# Designing a minibinder against an Smr domain protein

A phenylalanine sits on a helix of our target, beside a leucine and a turn away from a row of acidic residues. The target is an Smr domain-containing protein from a Candidatus Rokubacteria bacterium, and the binder is a helical minibinder of 91 residues.

Target sequence: MSGARIAGRSSGRPDVPVRSVGPELLLLGQTTDEARDRVEQYLDDAFLAGLASVRLVHGKGTGALRRAVRDLLACHPLVESFRDGEPSEGGTGATVAALKVG

Starting binder: SDEELREEMQRYYENAKDIYEDYKDKLESEEVKKLMEELIDYLKNIEIEEAKEVLEKLIADEDVRRVLPNKVVIFFEYMRNRIEAYIRAMQ

Here is the predicted structure of the unmutated complex.
Amino acid sequence: MSGARIAGRSSGRPDVPVRSVGPELLLLGQTTDEARDRVEQYLDDAFLAGLASVRLVHGKGTGALRRAVRDLLACHPLVESFRDGEPSEGGTGATVAALKVG
Amino acid sequence: SDEELREEMQRYYENAKDIYEDYKDKLESEEVKKLMEELIDYLKNIEIEEAKEVLEKLIADEDVRRVLPNKVVIFFEYMRNRIEAYIRAMQ
Repeated sequence: MSGARIAGRSSGRPDVPVRSVGPELLLLGQTTDEARDRVEQYLDDAFLAGLASVRLVHGKGTGALRRAVRDLLACHPLVESFRDGEPSEGGTGATVAALKVG
Repeated sequence: SDEELREEMQRYYENAKDIYEDYKDKLESEEVKKLMEELIDYLKNIEIEEAKEVLEKLIADEDVRRVLPNKVVIFFEYMRNRIEAYIRAMQ
């Protein structure tokens, strides 16, 4: 059984440690389309791994990437809420999303 | 769009395969195992109406509810609801 640490879905082949799903996703330098695709896959993985929250690092830039990410989060069924990062979390260069608990 | 649908169903296909691999040894019902295999095939082939019907059966199944973590059942509900939205958008 996967422990309480951040872990992805376990695979039976070979008996490697549980798949690691990190608590953050780095989106810097990506187009908005690339970022949407990565966020969608990451949210699936993070939710199934049981993470309560995740940090999405999009940067400040022009704000386009931040807006794209937050637009996606606003209507996402697996997302309970989201907020700007605290200073230690990247400030306005990151968005912290709370995932629905199962 | 058609491209968004294909990408989303590809994600669901990969997730369904991983879920089945993770839990198939714990599932006792051969009917549930068959439903999971059907779901995987329907998602792969983007047969979304059939995938939705299978998801509804899985969500209601007692072996699924007893054996699989609640987060997996919630994920099945998430997929079913997303697929329903695509079906409605096509009408």

Nothing here is measured: the structures are computed, and each change in binding is a model's judgment of a predicted interface.

At the start, binder helix 1 runs past the target's Asp37, Glu40 and Asp44, while helix 5 covers that phenylalanine, Phe47, and its neighbor Leu48. Each round mutates the current lead, beginning with this design.

## Round 1

What do Asp22His and Lys71Asn do to the interaction? They are predicted to tighten it, and this variant becomes the current lead.

On helix 1, Asp22 only grazes the target's Arg9, whereas His22 lies along target residues Val16 to Val18 and hydrogen-bonds to the Val16 backbone. On helix 5, Lys71 bonds to the target backbone at Leu48; Asn71 bonds at both Phe47 and Leu48. The pose also shifts, and binder Asn15 gains a bond to target Arg19, so neither mutation can claim the gain alone.

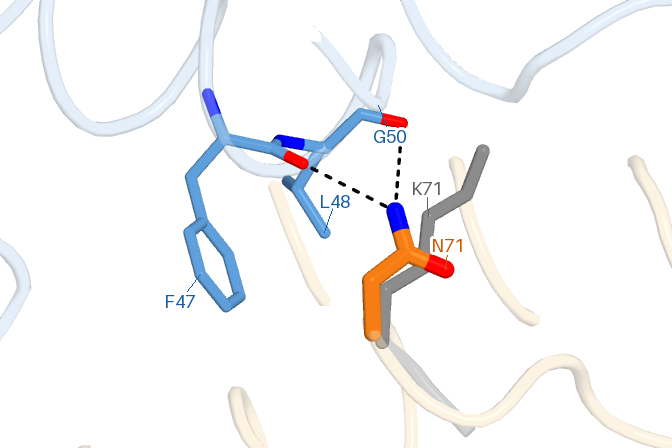
Lys71Asn near target Phe47, Leu48 and Gly50, with the old binder overlaid on the new pose, the old side chain gray, the new one orange and target residues blue. In every panel, a dashed line is a polar contact in that particular model; a bond that most other predictions lack is treated as absent in the text.

## Round 2

What happens to binding with Arg11Gly and Ile19Val, both on helix 1? It likely goes down, so we keep the current lead.

Arg11 forms salt bridges with the target's Glu40 and Asp44. Glycine has no side chain to offer them, and it also tends to destabilize helices. Binder Asn15 loses its bond to target Asp44 too, while Val19 rests on target Val18. The lost charge pairing is the likeliest cost.

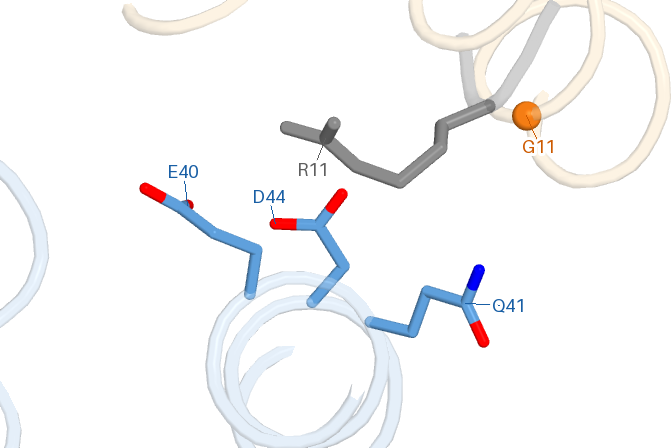
Arg11Gly beside target Glu40, Gln41 and Asp44.

## Round 3

What should we expect from Arg66Gln, Asn71Phe and Tyr78Phe? Probably much weaker binding, and the trio is dropped.

The variant cannot be placed reliably on the target, so we have only the old contacts to reason from. Arg66, on helix 4, has no lasting partner. Tyr78, on helix 5, lies against the target's His76, Pro77 and Leu78. Phenylalanine cannot make Asn71's side-chain hydrogen bonds, which makes that mutation a suspect.

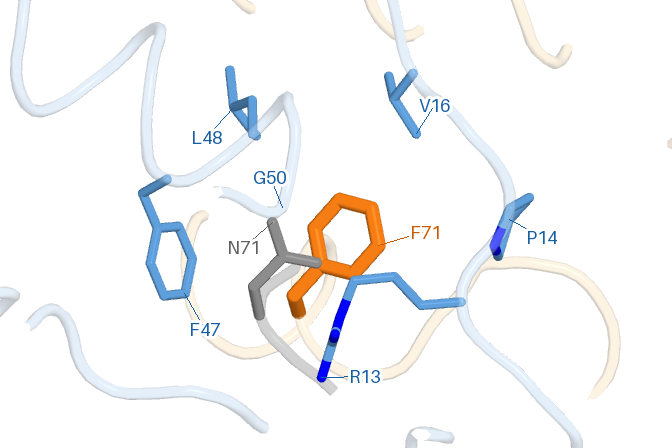
Asn71Phe with target Val16, Phe47, Leu48 and Gly50.

## Round 4

Does Phe75Tyr bind more tightly or more loosely than the current lead? More tightly, by prediction, and it is carried forward.

This helix 5 ring keeps its packing against the target's Asp44, Phe47, Leu48 and Leu78, and the added hydroxyl hydrogen-bonds to Asp44. Tyrosine seems to suit a spot where hydrophobic surface meets an acid. Binder Asn70 also regains a contact with target Gly102 that it lost in round 1.

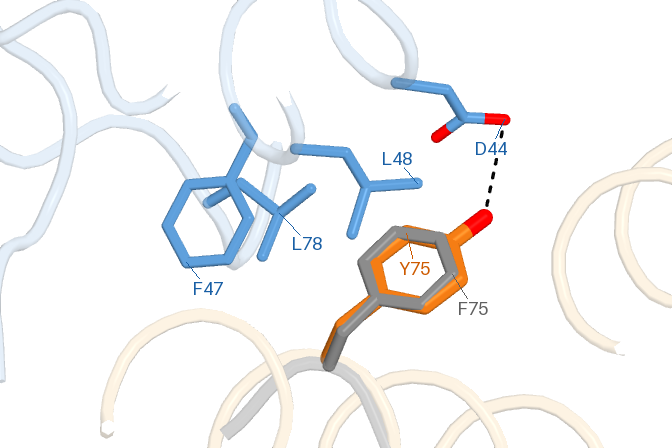
Phe75Tyr among target Asp44, Phe47, Leu48 and Leu78.

## Round 5

Are Asn15Lys and Asp18Asn, on helix 1, a gain or a loss? Seemingly neither; predicted binding is a wash, and the current lead stays.

Lys15 exchanges hydrogen bonds with the target's Arg19 and Asp44 for one with Gln41 and a salt bridge with Asp45. Neutral Asn18 gives up the salt bridge to target Arg19. Gains and losses may simply cancel.

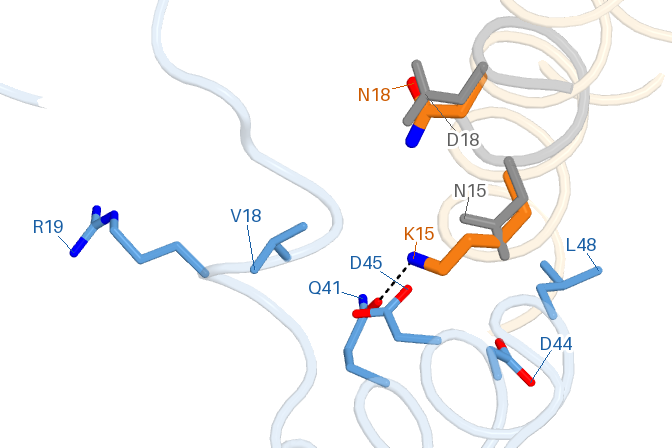
Asn15Lys and Asp18Asn near target Arg19, Gln41, Asp44 and Asp45.

## Round 6

True or false: Arg11Lys, Val67Tyr and Asn71Ile together outperform the current lead? False; they are predicted to underperform, and we leave them behind.

Lys11 keeps the salt bridge to target Asp44 but misses Glu40. Ile71 sits against target Phe47 and Leu48 without asparagine's backbone bond. Position 67, on helix 4, makes no stable contact either way, so the lost polar interactions are the plausible causes.

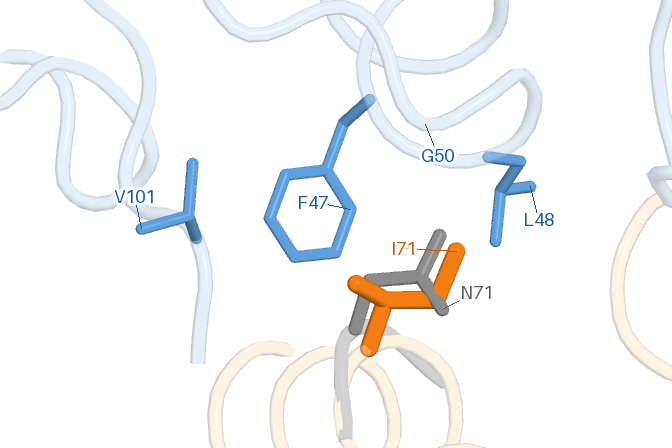
Asn71Ile beside target Phe47, Leu48, Gly50 and Val101.

## Round 7

How do Lys26Tyr and Val67Thr affect the interaction? In the model it holds steady, and neither is kept.

Tyr26, on helix 1, leans on the target's Arg13, where lysine only brushed Arg9. Thr67 remains out of contact. An extra touch on this outlying loop apparently adds little.

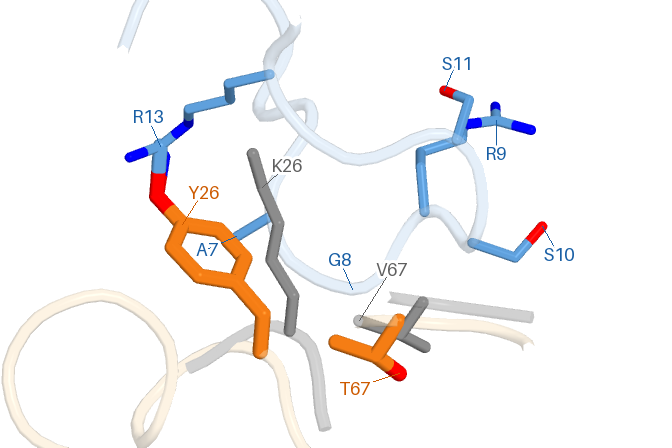
Lys26Tyr and Val67Thr, with target residues Ala7 to Ser11 and Arg13.

## Round 8

Where does binding go with Asp18Trp, Asn71Val and Tyr75Arg? It likely falls steeply, and the current lead stands.

No trustworthy binding pose emerges. The mutations remove an acid paired with target Arg19, an amide bonded to the Phe47 backbone and a ring lying on the target's hydrophobic patch. Any of these losses could matter.

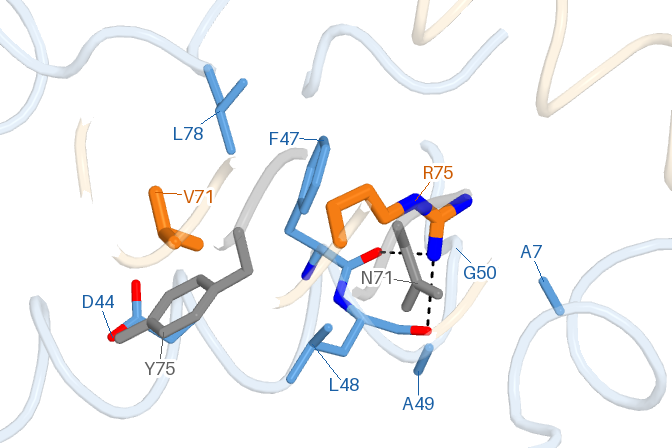
Tyr75Arg and Asn71Val with target Asp44, Phe47, Leu48 and Leu78.

## Round 9

What outcome do we expect from Glu7Lys, Asn70Lys and Phe76Leu? Probably improved binding, and all three enter the current lead.

On helix 1, Glu7 puts a negative charge near the target's Asp37; Lys7 turns that repulsion into a salt bridge. On helix 5, Lys70 lets go of target Gly102, and position 76 has no regular partner before or after. The charge reversal is the natural explanation, though it is not tested alone.

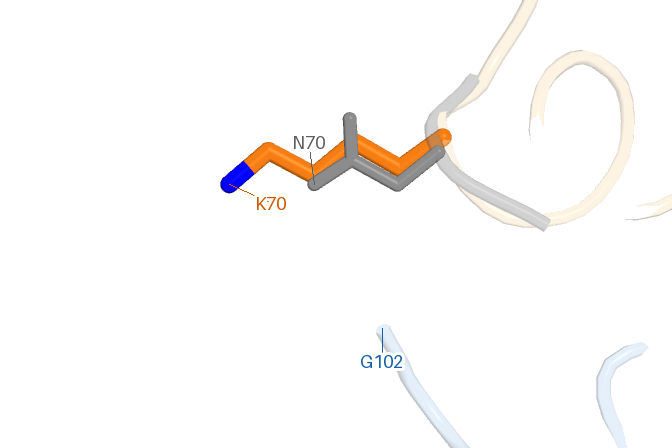
Asn70Lys near target Gly102.

## Round 10

Do Asp18Glu and Ile74Phe make binding tighter or looser? Neither, says the prediction, so the current lead is unchanged.

Glu18 preserves the salt bridge with target Arg19. On helix 5, Phe74 keeps isoleucine's contacts with the target's Phe47 and Gly102 and adds Leu78 and Lys100. Touching more residues need not improve an interface.

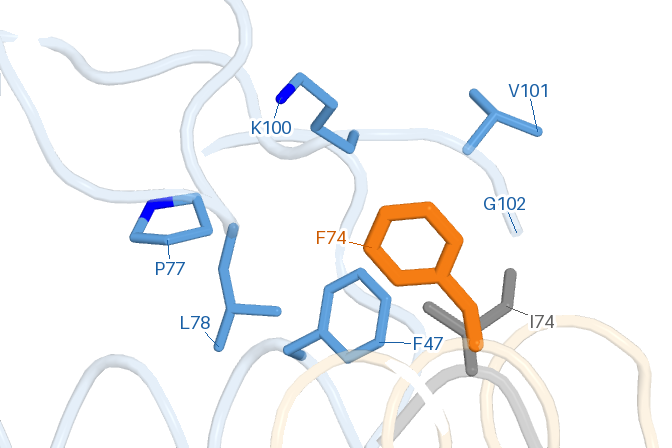
Ile74Phe among target Phe47, Leu78, Lys100 and Gly102.

## Round 11

Would you call Lys26Ala a gain or a loss? The model suggests neither, and Lys26 stays.

Neither side chain holds on to the target. Together with the tyrosine in round 7, this suggests position 26 has little say in binding.

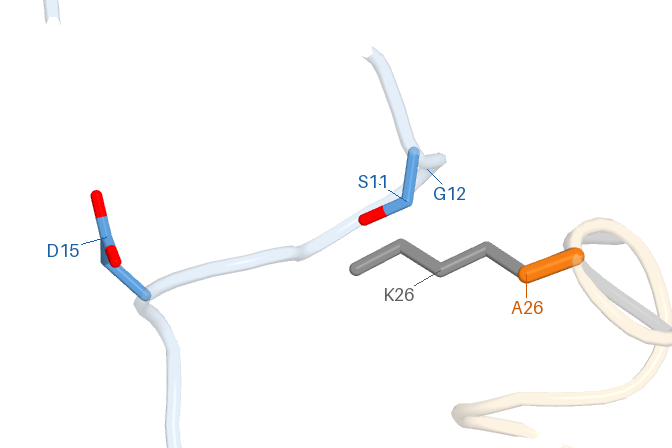
Lys26Ala with target Ser11, Gly12 and Asp15.

## Round 12

True or false: Ile19Phe, Asn71Arg and Tyr78Phe would beat the current lead? False; predicted binding is far weaker, and they are discarded.

The pose shifts. Phe19 meets target Leu48, where isoleucine met Val18. Arg71 spreads over the target's Phe47, Leu48, Gly50 and Gly102 but makes neither backbone bond, and binder Asn15 loses target Asp44. Phe78 retains tyrosine's contacts. Broader packing apparently fails to replace the hydrogen bonds.

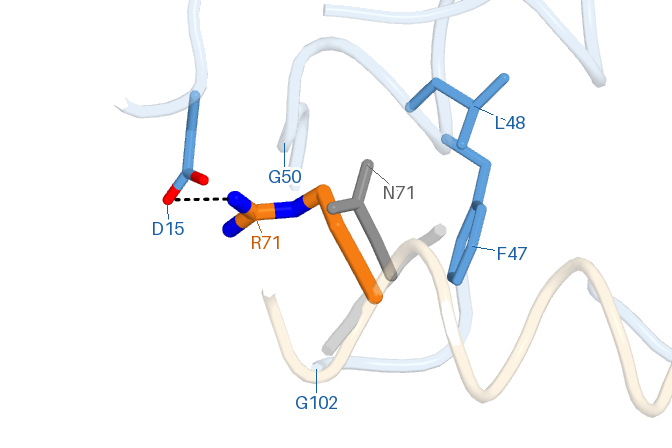
Asn71Arg near target Phe47, Leu48, Gly50 and Gly102.

## Round 13

What do Lys7His, Asp18Glu and Asn71Thr do to the interaction? They are predicted to loosen it greatly, so none is adopted.

His7 scarcely reaches target Asp37, and Glu18 touches target Arg19 without a salt bridge this time. Thr71, though polar, misses both bonds to the target backbone, perhaps because it is shorter than asparagine. Binder His22 also loses its bond to target Val16. The blame cannot be divided.

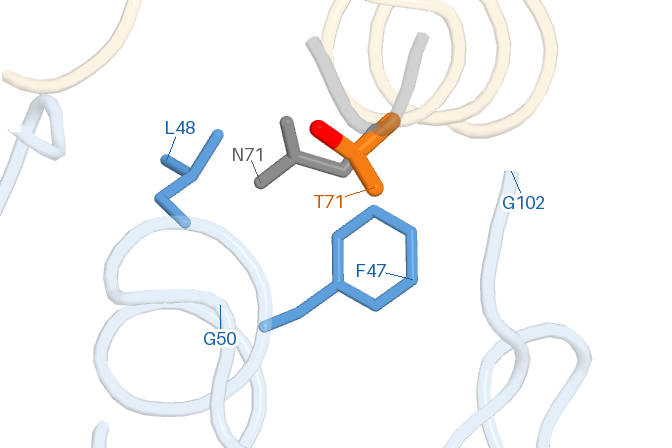
Asn71Thr beside target Phe47, Leu48 and Gly50.

## Round 14

What becomes of binding with Lys7Arg and Val72Thr? It likely drops, and the current lead remains.

Arg7 keeps the positive charge yet only skims target Asp37, so geometry seems to count as well as charge. Position 72, on helix 5, is marginal to the interface either way, though threonine could disturb the helix.

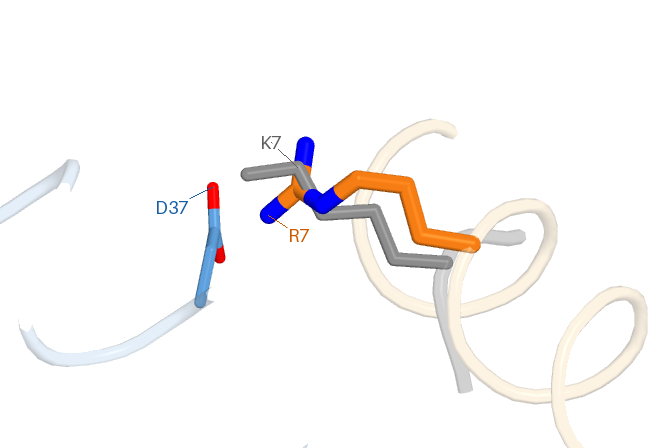
Lys7Arg near target Asp37.

## Round 15

What is the forecast for Glu14Ala, Asn15Tyr and Tyr78Lys? Probably diminished binding, so we pass over them.

Position 14, on helix 1, hardly meets the target. Tyr15 hydrogen-bonds to the target's Gln41 and Asp45 instead of Arg19 and Asp44. Lys78 pairs with target Asp44 but leaves His76, and binder Arg11 loses its salt bridge to target Glu40. The new interactions may come at the expense of better ones.

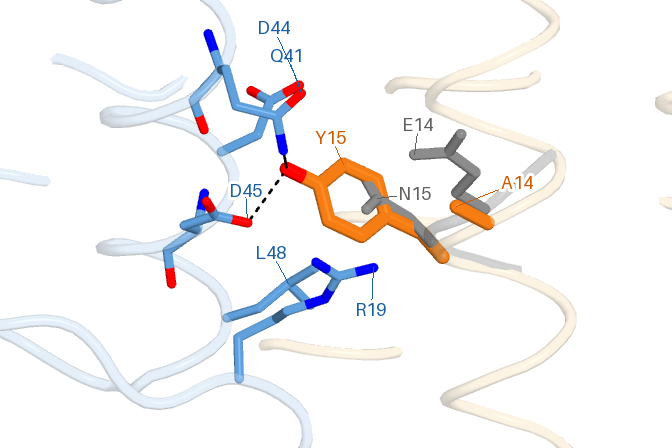
Asn15Tyr and Glu14Ala with target Arg19, Gln41, Asp44, Asp45 and Leu48.

## Round 16

Is binding tighter or looser with Ile74Glu? It is predicted to be about the same, and Ile74 stays.

Glu74 still lies against target Phe47 and now hydrogen-bonds to the Gly102 backbone. With branched, aromatic and acidic side chains faring alike, this position appears tolerant.

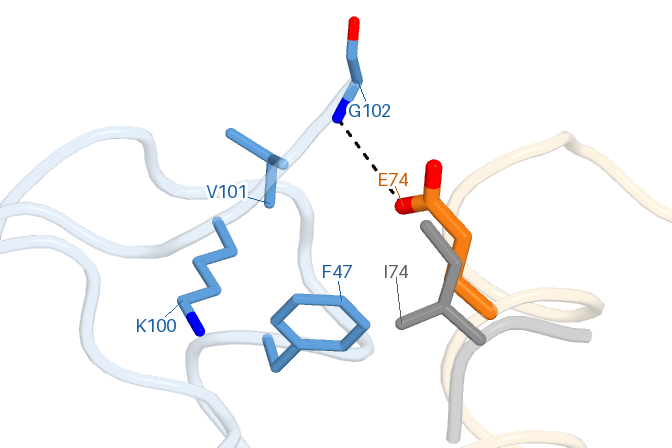
Ile74Glu beside target Phe47, Lys100 and Gly102.

## Round 17

Do Lys7Tyr, Arg11Lys and Tyr23Trp amount to a gain or a loss? A loss in the model, so they are set aside.

Tyr7 cannot form a salt bridge with target Asp37, and Lys11 again pairs with Asp44 but not Glu40. Further along helix 1, Trp23 only grazes the target loop where tyrosine rested on Val18. All three could contribute.

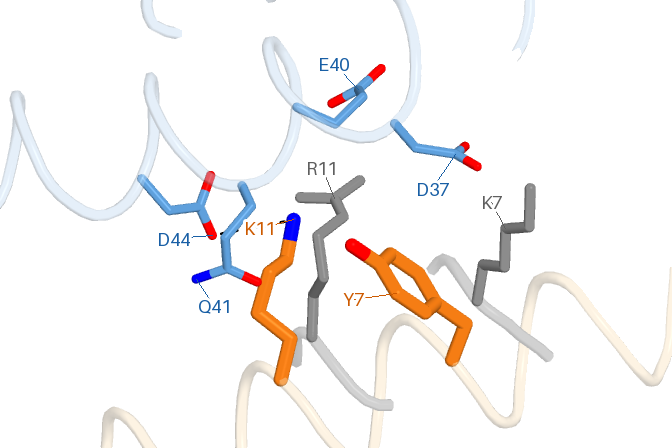
Arg11Lys and Lys7Tyr facing target Asp37, Glu40, Gln41 and Asp44.

## Round 18

True or false: Arg11His would outperform the current lead? False; it is predicted to bind far worse, and Arg11 stays.

Shorter and mostly uncharged, histidine hydrogen-bonds to target Asp44 but forms neither salt bridge. Binder Asn15 also loses its bond to Asp44. This lone mutation isolates the position's importance, and arginine's long reach and broad charged tip probably let it serve both acids.

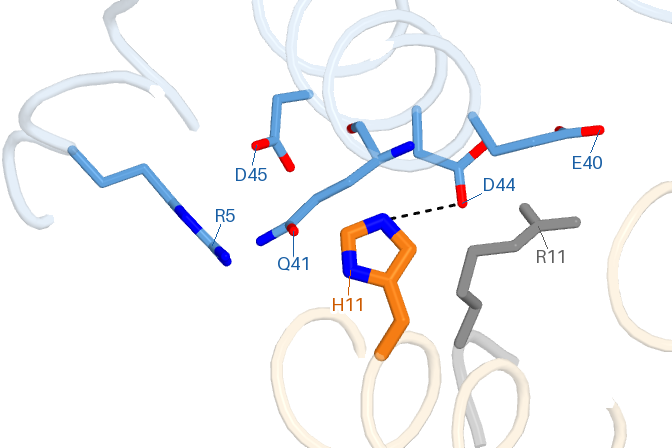
Arg11His near target Glu40, Gln41 and Asp44.

## Round 19

How does the interaction respond to Glu14Ile, Asn71Leu and Tyr78Phe? It is predicted to weaken sharply, and the current lead holds.

Ile14 stays peripheral, and Phe78 packs as tyrosine does. Leu71 is close to asparagine in shape but cannot bond to the target backbone at Phe47 and Leu48. That is the clearest loss, though binder Tyr23 also leaves target Val18, and a role for Tyr78's hydroxyl cannot be excluded.

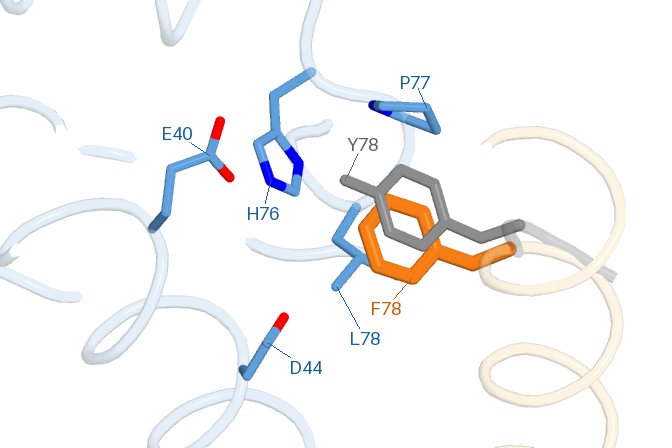
Tyr78Phe with target His76, Pro77 and Leu78.

## What does this target want?

The best design is the lead from round 9, carrying Glu7Lys, Asp22His, Asn70Lys, Lys71Asn, Phe75Tyr and Phe76Leu. It is predicted to bind far better than the start, with a confidently modelled interface.

Final binder: SDEELRKEMQRYYENAKDIYEHYKDKLESEEVKKLMEELIDYLKNIEIEEAKEVLEKLIADEDVRRVLPKNVVIYLEYMRNRIEAYIRAMQ

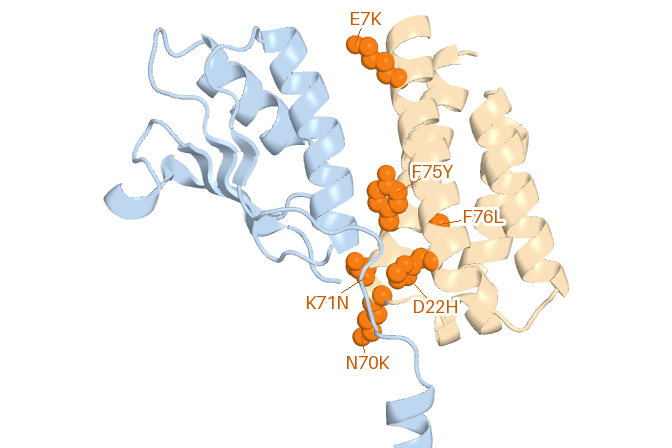
The final complex, with the target pale blue, the binder pale orange and the side chains that differ from the start as orange spheres.

On binder helix 1, the predictions favor positive charges facing the target's acids: Lys7 for Asp37 and, most clearly, Arg11 for Glu40 and Asp44. Further along, binder Asn15 and Asp18 engage target Arg19, while Ile19, His22 and Tyr23 meet the target loop around Val18.

On helix 5, they favor Tyr75, with its ring on target Phe47 and Leu48 and its hydroxyl on Asp44, and Asn71, whose amide bonds to the target backbone. Tyr78 covers the target's His76 to Leu78. Every variant replacing Asn71 or Tyr78 fares worse, although each carries other mutations too.

Binder positions 26 and 74 look forgiving, and extra contacts there bring no predicted gain. The predictions argue against an acid facing target Asp37, against assuming lysine and arginine are interchangeable, and against trading well-placed hydrogen bonds for bulk.